The target here is translation initiation factor 1A from an archaeon, a small protein that helps the ribosome begin translation, and the sequence shown may be only one domain of it. The binder is an 85-residue helical miniprotein. Everything below is computed: a structure prediction model supplies both the contacts and the score that ranks each design, and no assay has tested any of it.

Target sequence: MKRKQQHKPIKHNASAEQPQFLRLPKSNEVLGIVIQRLANKHFYVKCSDGKVRLCRMPGSFKFKKMWVRENSIVIVEIPPIQGNIKGEIVYSYNDVGKSKLEERKLLDFVNLL

Starting binder sequence: SKEEEEIRELEEEMEELLREIKEKGIFSKEEQEEVLRRKEELMERVMEVVKDREERAKLFMMLLNIMDEFDEVIEKQEEKKKKNQ

This is the structural model for those sequences.
Amino acid sequence: MKRKQQHKPIKHNASAEQPQFLRLPKSNEVLGIVIQRLANKHFYVKCSDGKVRLCRMPGSFKFKKMWVRENSIVIVEIPPIQGNIKGEIVYSYNDVGKSKLEERKLLDFVNLL
Amino acid sequence: SKEEEEIRELEEEMEELLREIKEKGIFSKEEQEEVLRRKEELMERVMEVVKDREERAKLFMMLLNIMDEFDEVIEKQEEKKKKNQ
């Protein structure tokens, strides 16, 4: 047990200094595993909802540090049109994130055929 | 080979679908749903029958082009409706 921490009421340190947040899919998103890289930053992705999708990775400014390759675990945003076969990659997990997803049993879809 | 023949058949079907989309130009709601079903069926067939990674990537890129062309046709169709209002 740590000592009493009666200090500054502003508690931004838990989120700003050591961001241990596990990004989870929103209501219009699913998890996916990249099966194959295609051309033009498109990927063939097996998704947690049982569908496979052809997904693009945006080239926009906020995604310039996203590394996507075969076997990457990603979040796929489902478009309102053609969402059964099309998607957009909006996040890619690193090894720590993948381990946290495994702990939560969120990667079982990877082994389903 | 058998896979080469199936790839050729898939290419021909994709080319035909693309041609239909470009030539028809106007689609009812029911016809749009049928085009969607055909795209989904083509994707499933590529996944099932094409094992070669290079050929599979080629066919998926053709399917993406079909999706993009169809979106463009539907956008033009909707723009014409709005101009008539």
């Amino acid at each position: 047990m740590k000592r009493k921490q009666q200090h500054k009421p502003i508690k931004h340190n838990a989120s700003a200094e050591q961001p241990q947040f596990l990004r989870l899919p929103k209501s219009n998103e699913v998890l996916g595993i990249v099966i194959q890289r295609l051309a033009n930053k498109h990927f063939y992705v097996k998704c947690s909802d049982g569908k496979v999708r052809l997904c693009r990775m945006p080239g926009s400014f906020k995604f310039k540090k996203m590394w996507v390759r075969e076997n990457s675990i990603v979040i796929v945003e489902i478009p309102p049109i053609q969402g059964n076969i099309k998607g957009e990659i909006v996040y890619s997990y690193n090894d720590v994130g993948k381990s946290k997803l495994e702990e939560r049993k969120l990667l079982d879809f990877v082994n389903l055929l | 080979s058998k896979e080469e023949e199936e790839i050729r058949e898939l290419e021909e079907e994709m080319e035909e679908l693309l041609r239909e989309i470009k030539e028809k130009g106007i689609f009812s709601k029911e016809e749009q749903e049928e085009v969607l079903r055909r795209k989904e069926e083509l994707m499933e067939r590529v996944m099932e029958v094409v094992k070669d990674r290079e050929e599979r990537a080629k066919l998926f890129m053709m399917l993406l082009n079909i999706m993009d062309e169809f979106d463009e046709v539907i956008e033009k169709q909707e723009e014409k409706k709005k101009k008539n209002q």

In the starting model, helices 2 and 3 of the binder lie against a strand surface of the target and a neighboring loop. Binder residues Met43, Phe60, Met61 and Leu64 cover a mostly nonpolar patch that includes the target's Leu38, Tyr44, Val52 and Leu54. Around it are polar contacts: binder Arg53 with the target's Gln36 and Glu70, binder Lys39 and Glu40 with Gln82 and Asn84, and binder Asp68 and Asp71 with Lys86. This starting design is the first reference.

The first design combines three substitutions: alanine in place of Lys39, which hydrogen-bonds to the target's Gln82; phenylalanine in place of Leu64, which packs against His42 and Leu54; and isoleucine in place of Met67, which touches Gln82, Ile85 and Lys86. By the score it is level with the reference, which stays as it is. Ala39 has only a faint contact with Ile85, while Phe64 spreads onto Cys55 and Arg56. Perhaps the larger aromatic surface offsets the lost polar contact, but the three changes can't be separated.

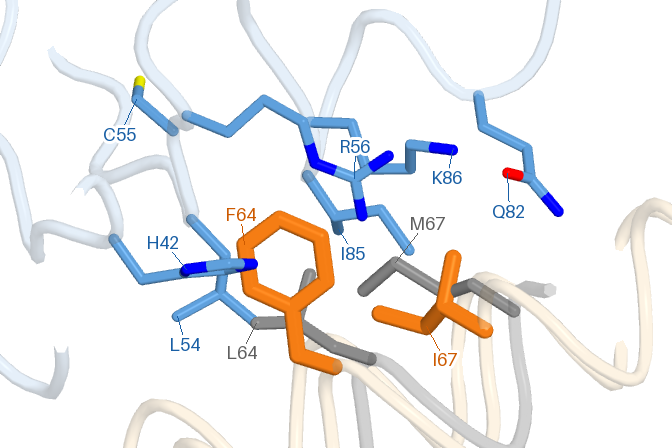
Phenylalanine in place of Leu64 and isoleucine in place of Met67, near target residues His42, Leu54, Gln82, Ile85 and Lys86; the old side chains are gray, the new ones orange and the target's residues blue. Only one of the repeated predictions is pictured each time, with dashes for its possible hydrogen bonds; a bond that most other predictions lack is treated as absent in the text.

The next design puts alanine in place of Glu40, which hydrogen-bonds to Asn84 and packs on Ile85; leucine in place of Met43, which covers Val52, Arg53, Leu54 and Ile85; and valine in place of Leu64. The score can't tell it from the reference, so nothing is carried forward. Leu43 keeps Leu54 and Ile85, and Val64 keeps both of its predecessor's partners. Similar nonpolar character probably explains why these two swaps are tolerated here.

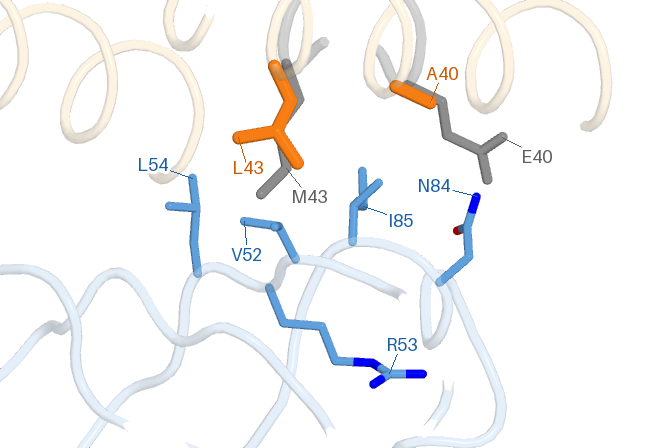
Leucine in place of Met43 and alanine in place of Glu40, with target residues Val52, Arg53, Leu54, Asn84 and Ile85.

Now a single substitution: isoleucine in place of Met67, whose side chain reaches Gln82, Ile85 and Lys86. Alone, it is inferior to the reference and isn't kept. Ile67 still packs on Ile85 and Lys86 but loses Gln82, and binder Arg56 drops its hydrogen bond to the target's Gln36. The shorter side chain may simply cover less, though the first design carries the same swap without a net penalty.

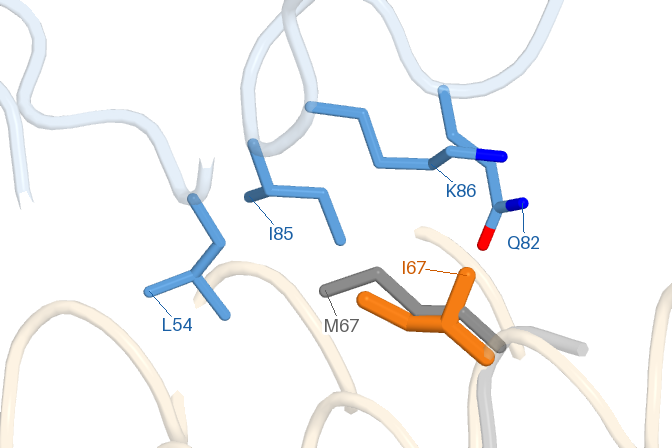
Isoleucine in place of Met67, with target residues Leu54, Gln82, Ile85 and Lys86.

Three positions change next: tyrosine in place of Met47, which packs on Tyr44 and Val52; glycine in place of Arg53, which pairs with Glu70 and also holds Gln36; and isoleucine in place of Phe60, which sits on Leu38, Tyr44 and Leu54. This design is far inferior, and the reference stands. The model no longer places the binder reliably, so there are no new contacts to read. Glycine has no side chain to pair with Glu70, a likely contributor, but the blame can't be divided.

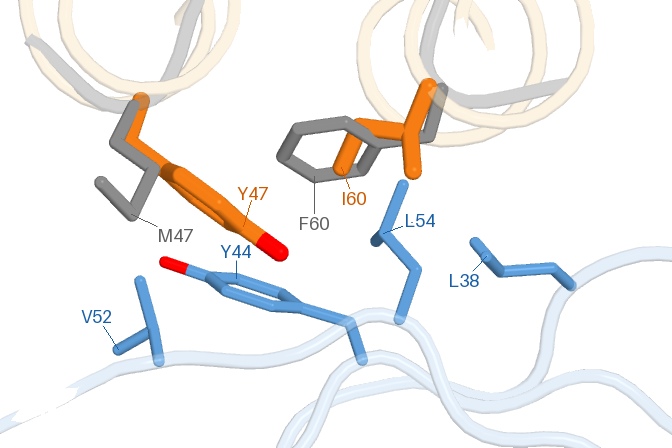
Tyrosine in place of Met47 and isoleucine in place of Phe60, laid onto the earlier design's pose, with target residues Leu38, Tyr44, Val52 and Leu54.

Another triple has glutamine in place of Leu36, which packs on Gln82; arginine in place of Ala57, which lies lightly against Gln36 and Leu38; and serine in place of Asp68, which forms a salt bridge with Lys86. It scores far below the reference and is dropped. The predicted complex is too uncertain to interpret. Serine carries no charge to answer Lys86, and arginine is bulky beside Leu38; either could plausibly matter.

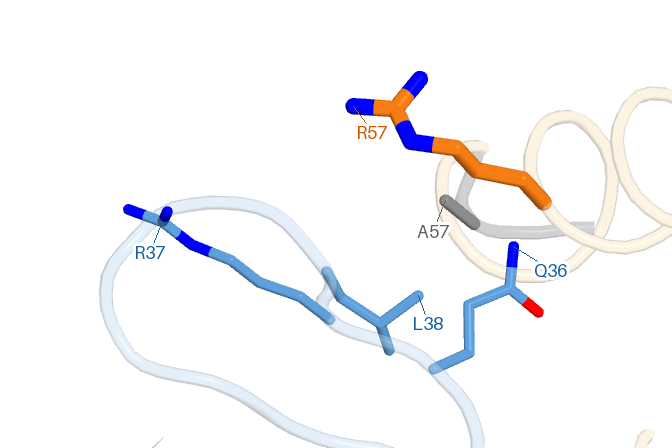
Arginine in place of Ala57, with target residues Gln36, Arg37 and Leu38.

Arginine in place of Ala57 also appears in the following design, with alanine in place of Arg56, which hydrogen-bonds to Gln36 and packs on Tyr44, and threonine in place of Asp71, which holds Gln82 and Lys86. Again the result is far inferior, and the reference is unchanged. With no dependable pose, only the chemistry offers a hint: threonine can't replace aspartate's charge opposite Lys86. No one substitution is shown to be the cause.

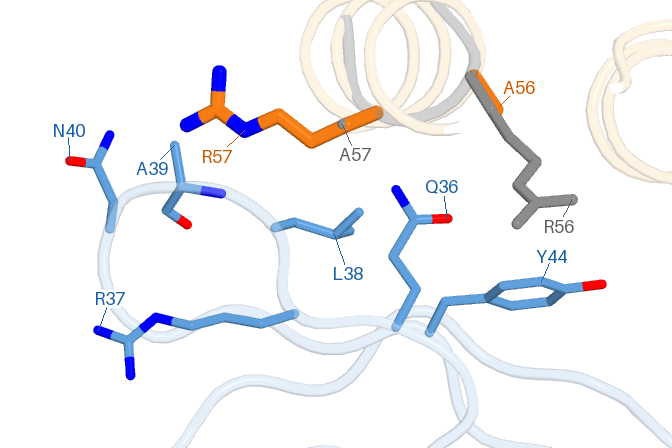
Arginine in place of Ala57 and alanine in place of Arg56, laid onto the earlier design's pose, with target residues Gln36, Arg37, Leu38, Ala39, Asn40 and Tyr44.

The next combination is lysine in place of Arg53, valine in place of Leu64 and isoleucine in place of Met67. The old residues cover, in turn, Gln36 and Glu70; His42 and Leu54; and Gln82, Ile85 and Lys86. This design is superior by the score, and all three substitutions join the reference. Lys53 retains every contact of Arg53, as expected when one positive charge replaces another near Glu70. Val64 also keeps its partners, and the backbone of Ile67 now hydrogen-bonds to Gln82. Since isoleucine at 67 is inferior alone, its value seems to depend on its surroundings.

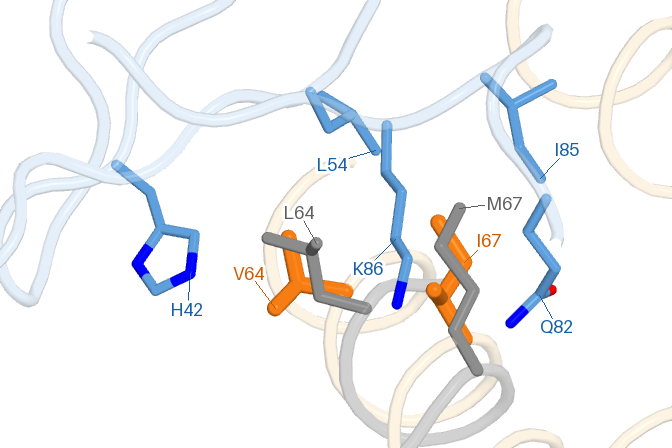
Isoleucine in place of Met67 and valine in place of Leu64, with target residues His42, Leu54, Gln82, Ile85 and Lys86.

On this new reference, tryptophan replaces both Ala57, which packs on Leu38, and Phe60, which packs on Leu38, Tyr44 and Leu54, while asparagine takes the place of Phe70, which lies on Gln82. The design is far inferior and goes no further. The model loses confidence in how the partners fit together. Two large tryptophans may be too much for the space near Leu38, though the change at 70 is tangled up with them.

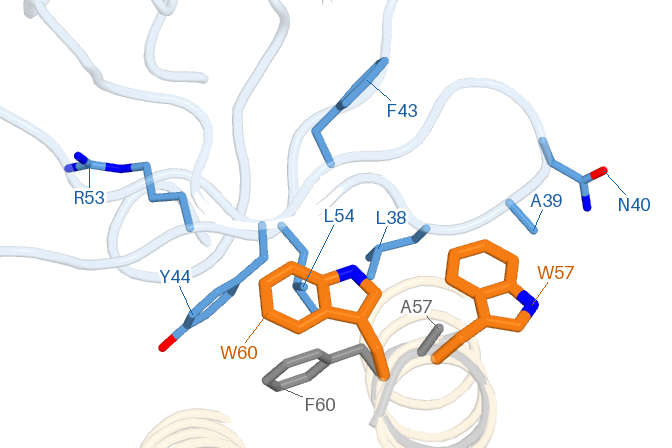
Tryptophan in place of Phe60 and of Ala57, laid onto the earlier design's pose, with target residues Leu38, Ala39, Asn40, Phe43, Tyr44, Arg53 and Leu54.

Here only one residue changes: glutamate in place of Leu36, which packs on Ile85 in the current reference. The design is superior, and Glu36 is carried forward. It packs on Gln82, Asn84 and Ile85 and adds a hydrogen bond to Asn84. A polar side chain probably suits this loop better than leucine because it can satisfy the asparagine.

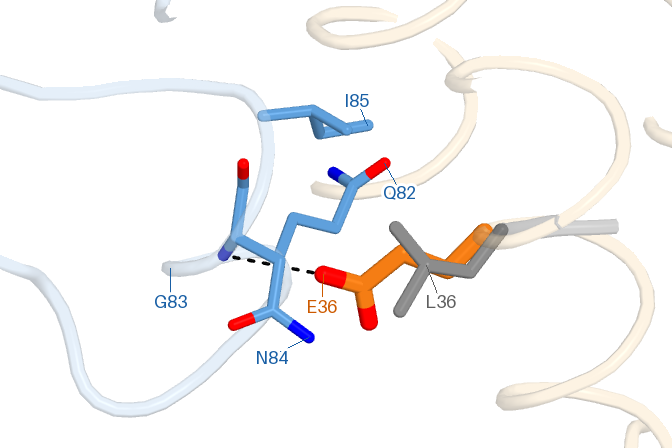
Glutamate in place of Leu36, with target residues Gln82, Gly83, Asn84 and Ile85.

Another single substitution places arginine at Leu63, a residue that only grazes Leu54. By the score it is far inferior, and the reference keeps its leucine. The interface can no longer be modelled with confidence. A charged side chain is a poor match for nonpolar Leu54, but so slight an original contact doesn't fully explain so large a drop.

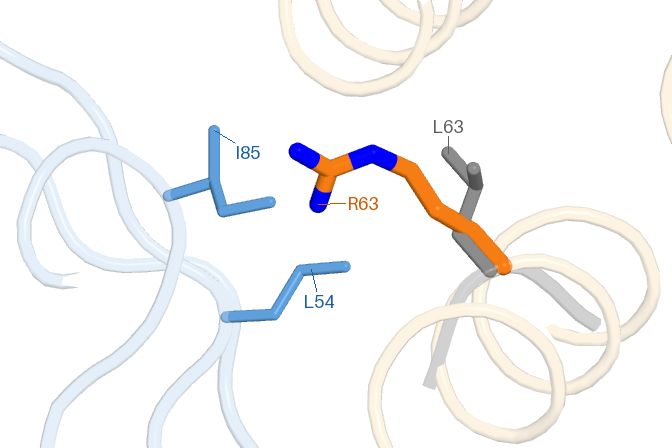
Arginine in place of Leu63, laid onto the earlier design's pose, with target residues Leu54 and Ile85.

Position 36 changes again, now with lysine in place of Glu36, which packs on Gln82, Asn84 and Ile85 and hydrogen-bonds to Asn84. This design is far inferior, so the glutamate stays. Lys36 keeps only packing on Asn84, and contacts from Ile67 to Lys86 and from Phe70 to Gln82 disappear too. The reversed charge, in a region that includes the target's Lys86, is a likely reason.

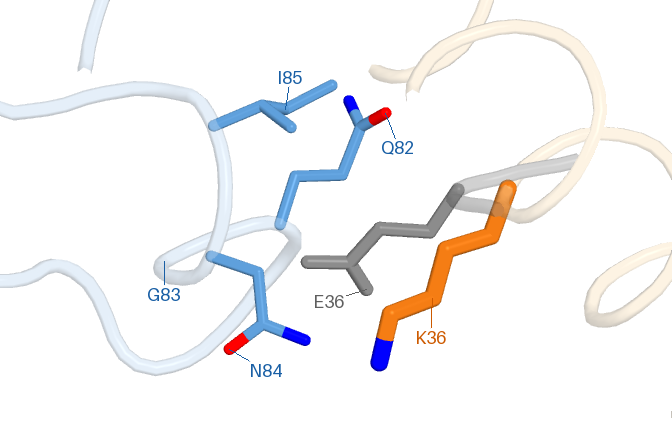
Lysine in place of Glu36, with target residues Gln82, Gly83, Asn84 and Ile85.

The same lysine in place of Glu36 is then joined by methionine in place of Arg56, which packs on Gln36, and leucine in place of Ile67, which packs on Ile85 and Lys86 and makes a backbone hydrogen bond to Gln82. The outcome is far inferior, and the reference holds. No trustworthy arrangement emerges. Lysine at 36 is already costly by itself, so this design says little about the other two changes.

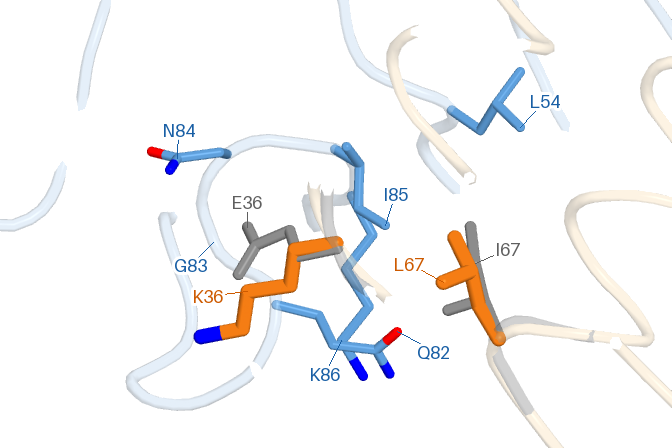
Leucine in place of Ile67 and lysine in place of Glu36, laid onto the earlier design's pose, with target residues Leu54, Gln82, Gly83, Asn84, Ile85 and Lys86.

Next come glutamate in place of Lys39, which hydrogen-bonds to Gln82 and packs on Ile85; asparagine in place of Lys53, which holds Gln36 and Glu70; and isoleucine in place of Phe60, which spans Leu38, Tyr44 and Leu54. The score puts this far below the reference, which is retained. Asn53 has no lasting contact with the target, Ile60 keeps only Leu54, and Glu39 makes just a weak approach to Gln82 and Ile85. Losing the positive charge opposite Glu70 and the aromatic surface at 60 probably both hurt, in unknown proportion.

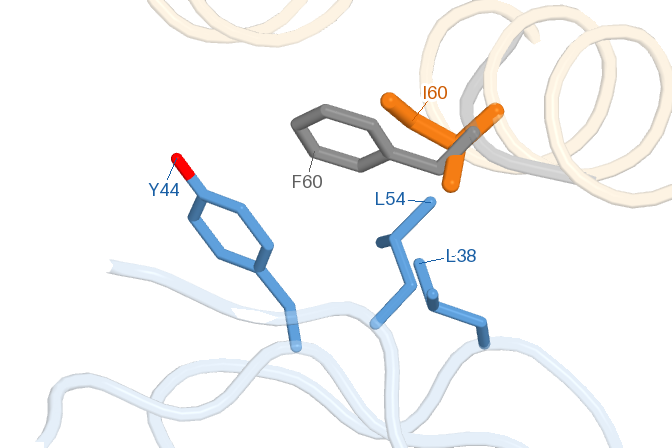
Isoleucine in place of Phe60, with target residues Leu38, Tyr44 and Leu54.

Leucine in place of Phe60, methionine in place of Phe70, which packs on Gln82, and glutamate in place of Asp71, which binds Gln82 and Lys86, make up the following design. It finishes even with the reference, and none of the three is adopted. Leu60 and Met70 keep their predecessors' partners; Glu71 keeps the salt bridge to Lys86 but trades the Gln82 hydrogen bond for packing on Ile81. Conserved nonpolar character and charge plausibly account for the tolerance.

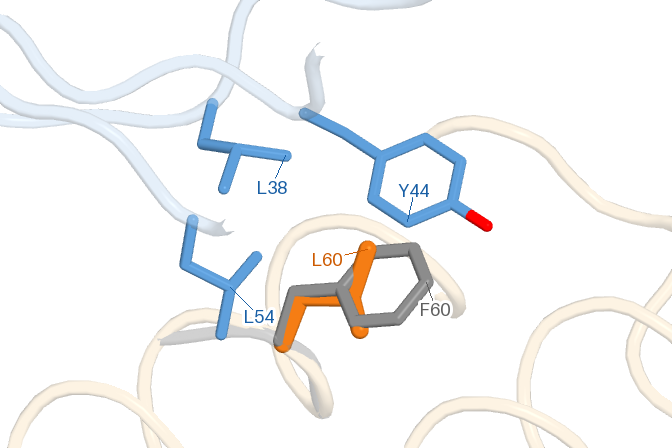
Leucine in place of Phe60, with target residues Leu38, Tyr44 and Leu54.

The next trio is isoleucine in place of Glu40, which packs on Ile85; methionine in place of Ala57, which packs on Leu38; and isoleucine in place of Met61, which covers Leu38, Ala39 and His42. It is far inferior, and the reference is untouched. The predicted placement falls apart, leaving no contacts to compare. Methionine's extra bulk at 57 is one possible problem, but nothing isolates it.

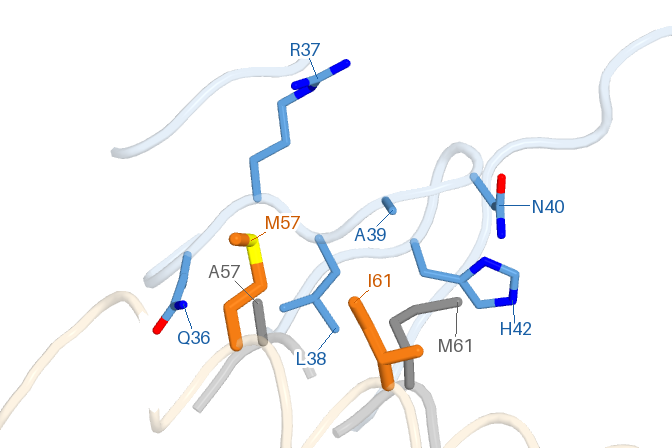
Isoleucine in place of Met61 and methionine in place of Ala57, with target residues Gln36, Arg37, Leu38, Ala39, Asn40 and His42.

Histidine then replaces both Lys39, which contacts Gln82 and Ile85, and Arg56, which packs on Gln36, while leucine returns in place of Val64, which packs on His42 and Leu54. This too is far inferior, and the reference remains. The model gives no firm binding arrangement, and the earlier contacts don't reveal which substitution is responsible.

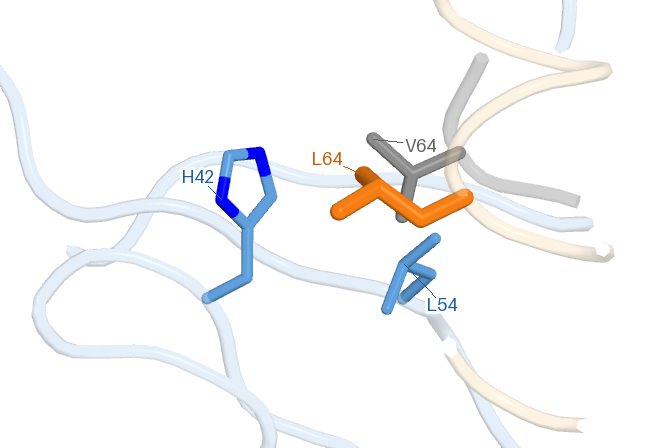
Leucine in place of Val64, with target residues His42 and Leu54.

The last design has valine in place of Lys39, which hydrogen-bonds to Gln82 and packs on Ile85; glutamate in place of Asp71, which hydrogen-bonds to Gln82 and pairs with Lys86; and arginine in place of Glu75, which has no steady target contact. It is superior, and all three substitutions are kept. Val39 still packs on Ile85, Glu71 keeps the salt bridge, and binder Ile74 now packs on Ile81. Nonpolar valine is a natural match for Ile85, but the gain belongs to the set, and Arg75 still touches nothing on the target.

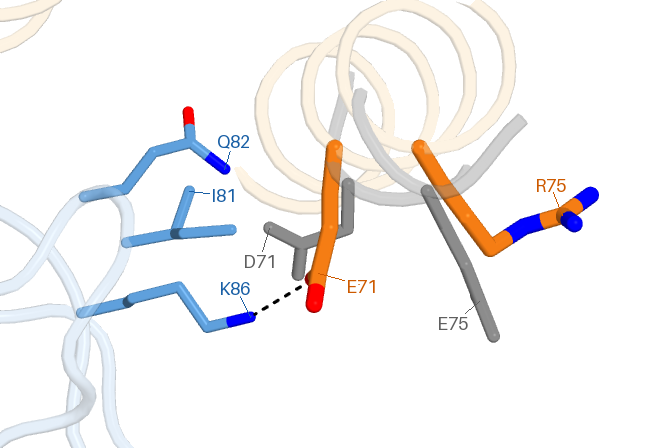
Glutamate in place of Asp71 and arginine in place of Glu75, with target residues Ile81, Gln82 and Lys86.

This is the best design overall, and by the score it is far superior to the starting one. It differs at seven positions: Glu36, Val39, Lys53, Val64, Ile67, Glu71 and Arg75.

Final binder sequence: SKEEEEIRELEEEMEELLREIKEKGIFSKEEQEEVERRVEELMERVMEVVKDKEERAKLFMMLVNIIDEFEEVIRKQEEKKKKNQ

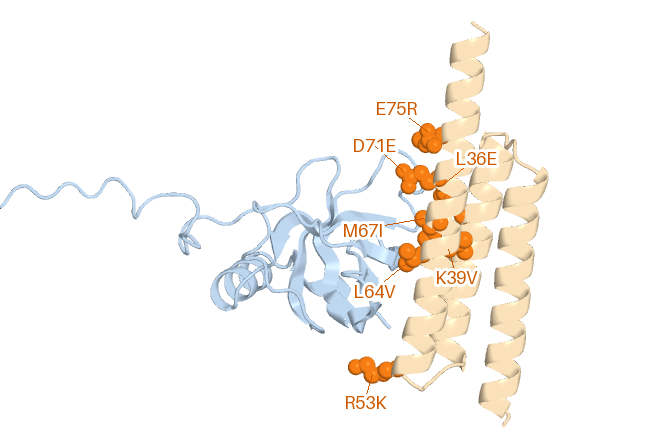
The whole final complex, with the target in pale blue, the binder in pale orange and the side chains that differ from the start as orange spheres.

As for what this target wants from a binder, the predictions favor a nonpolar center with matched charges around it. Met43, Phe60, Met61 and Val64 cover the target's Leu38, Tyr44, Val52 and Leu54. At 60, phenylalanine or leucine keeps the full contact, while designs with isoleucine or tryptophan there fare badly, always alongside other changes. Position 57 is best left as alanine: arginine, tryptophan and methionine each appear only in far inferior designs, though never alone.

At the edges, charge matters. Position 53 favors a positive side chain facing Glu70, and 71 a negative one facing Lys86. Position 36 has the clearest evidence, since single substitutions show glutamate ahead of leucine and lysine far behind glutamate. Position 39 can be nonpolar against Ile85, with valine part of a superior set and alanine part of a neutral one. Isoleucine at 67 works in the final context but not alone in the original one, so it should be judged together with its neighbors. Finally, avoid arginine at 63: it makes little contact with the target, yet that single change is predicted to be very costly.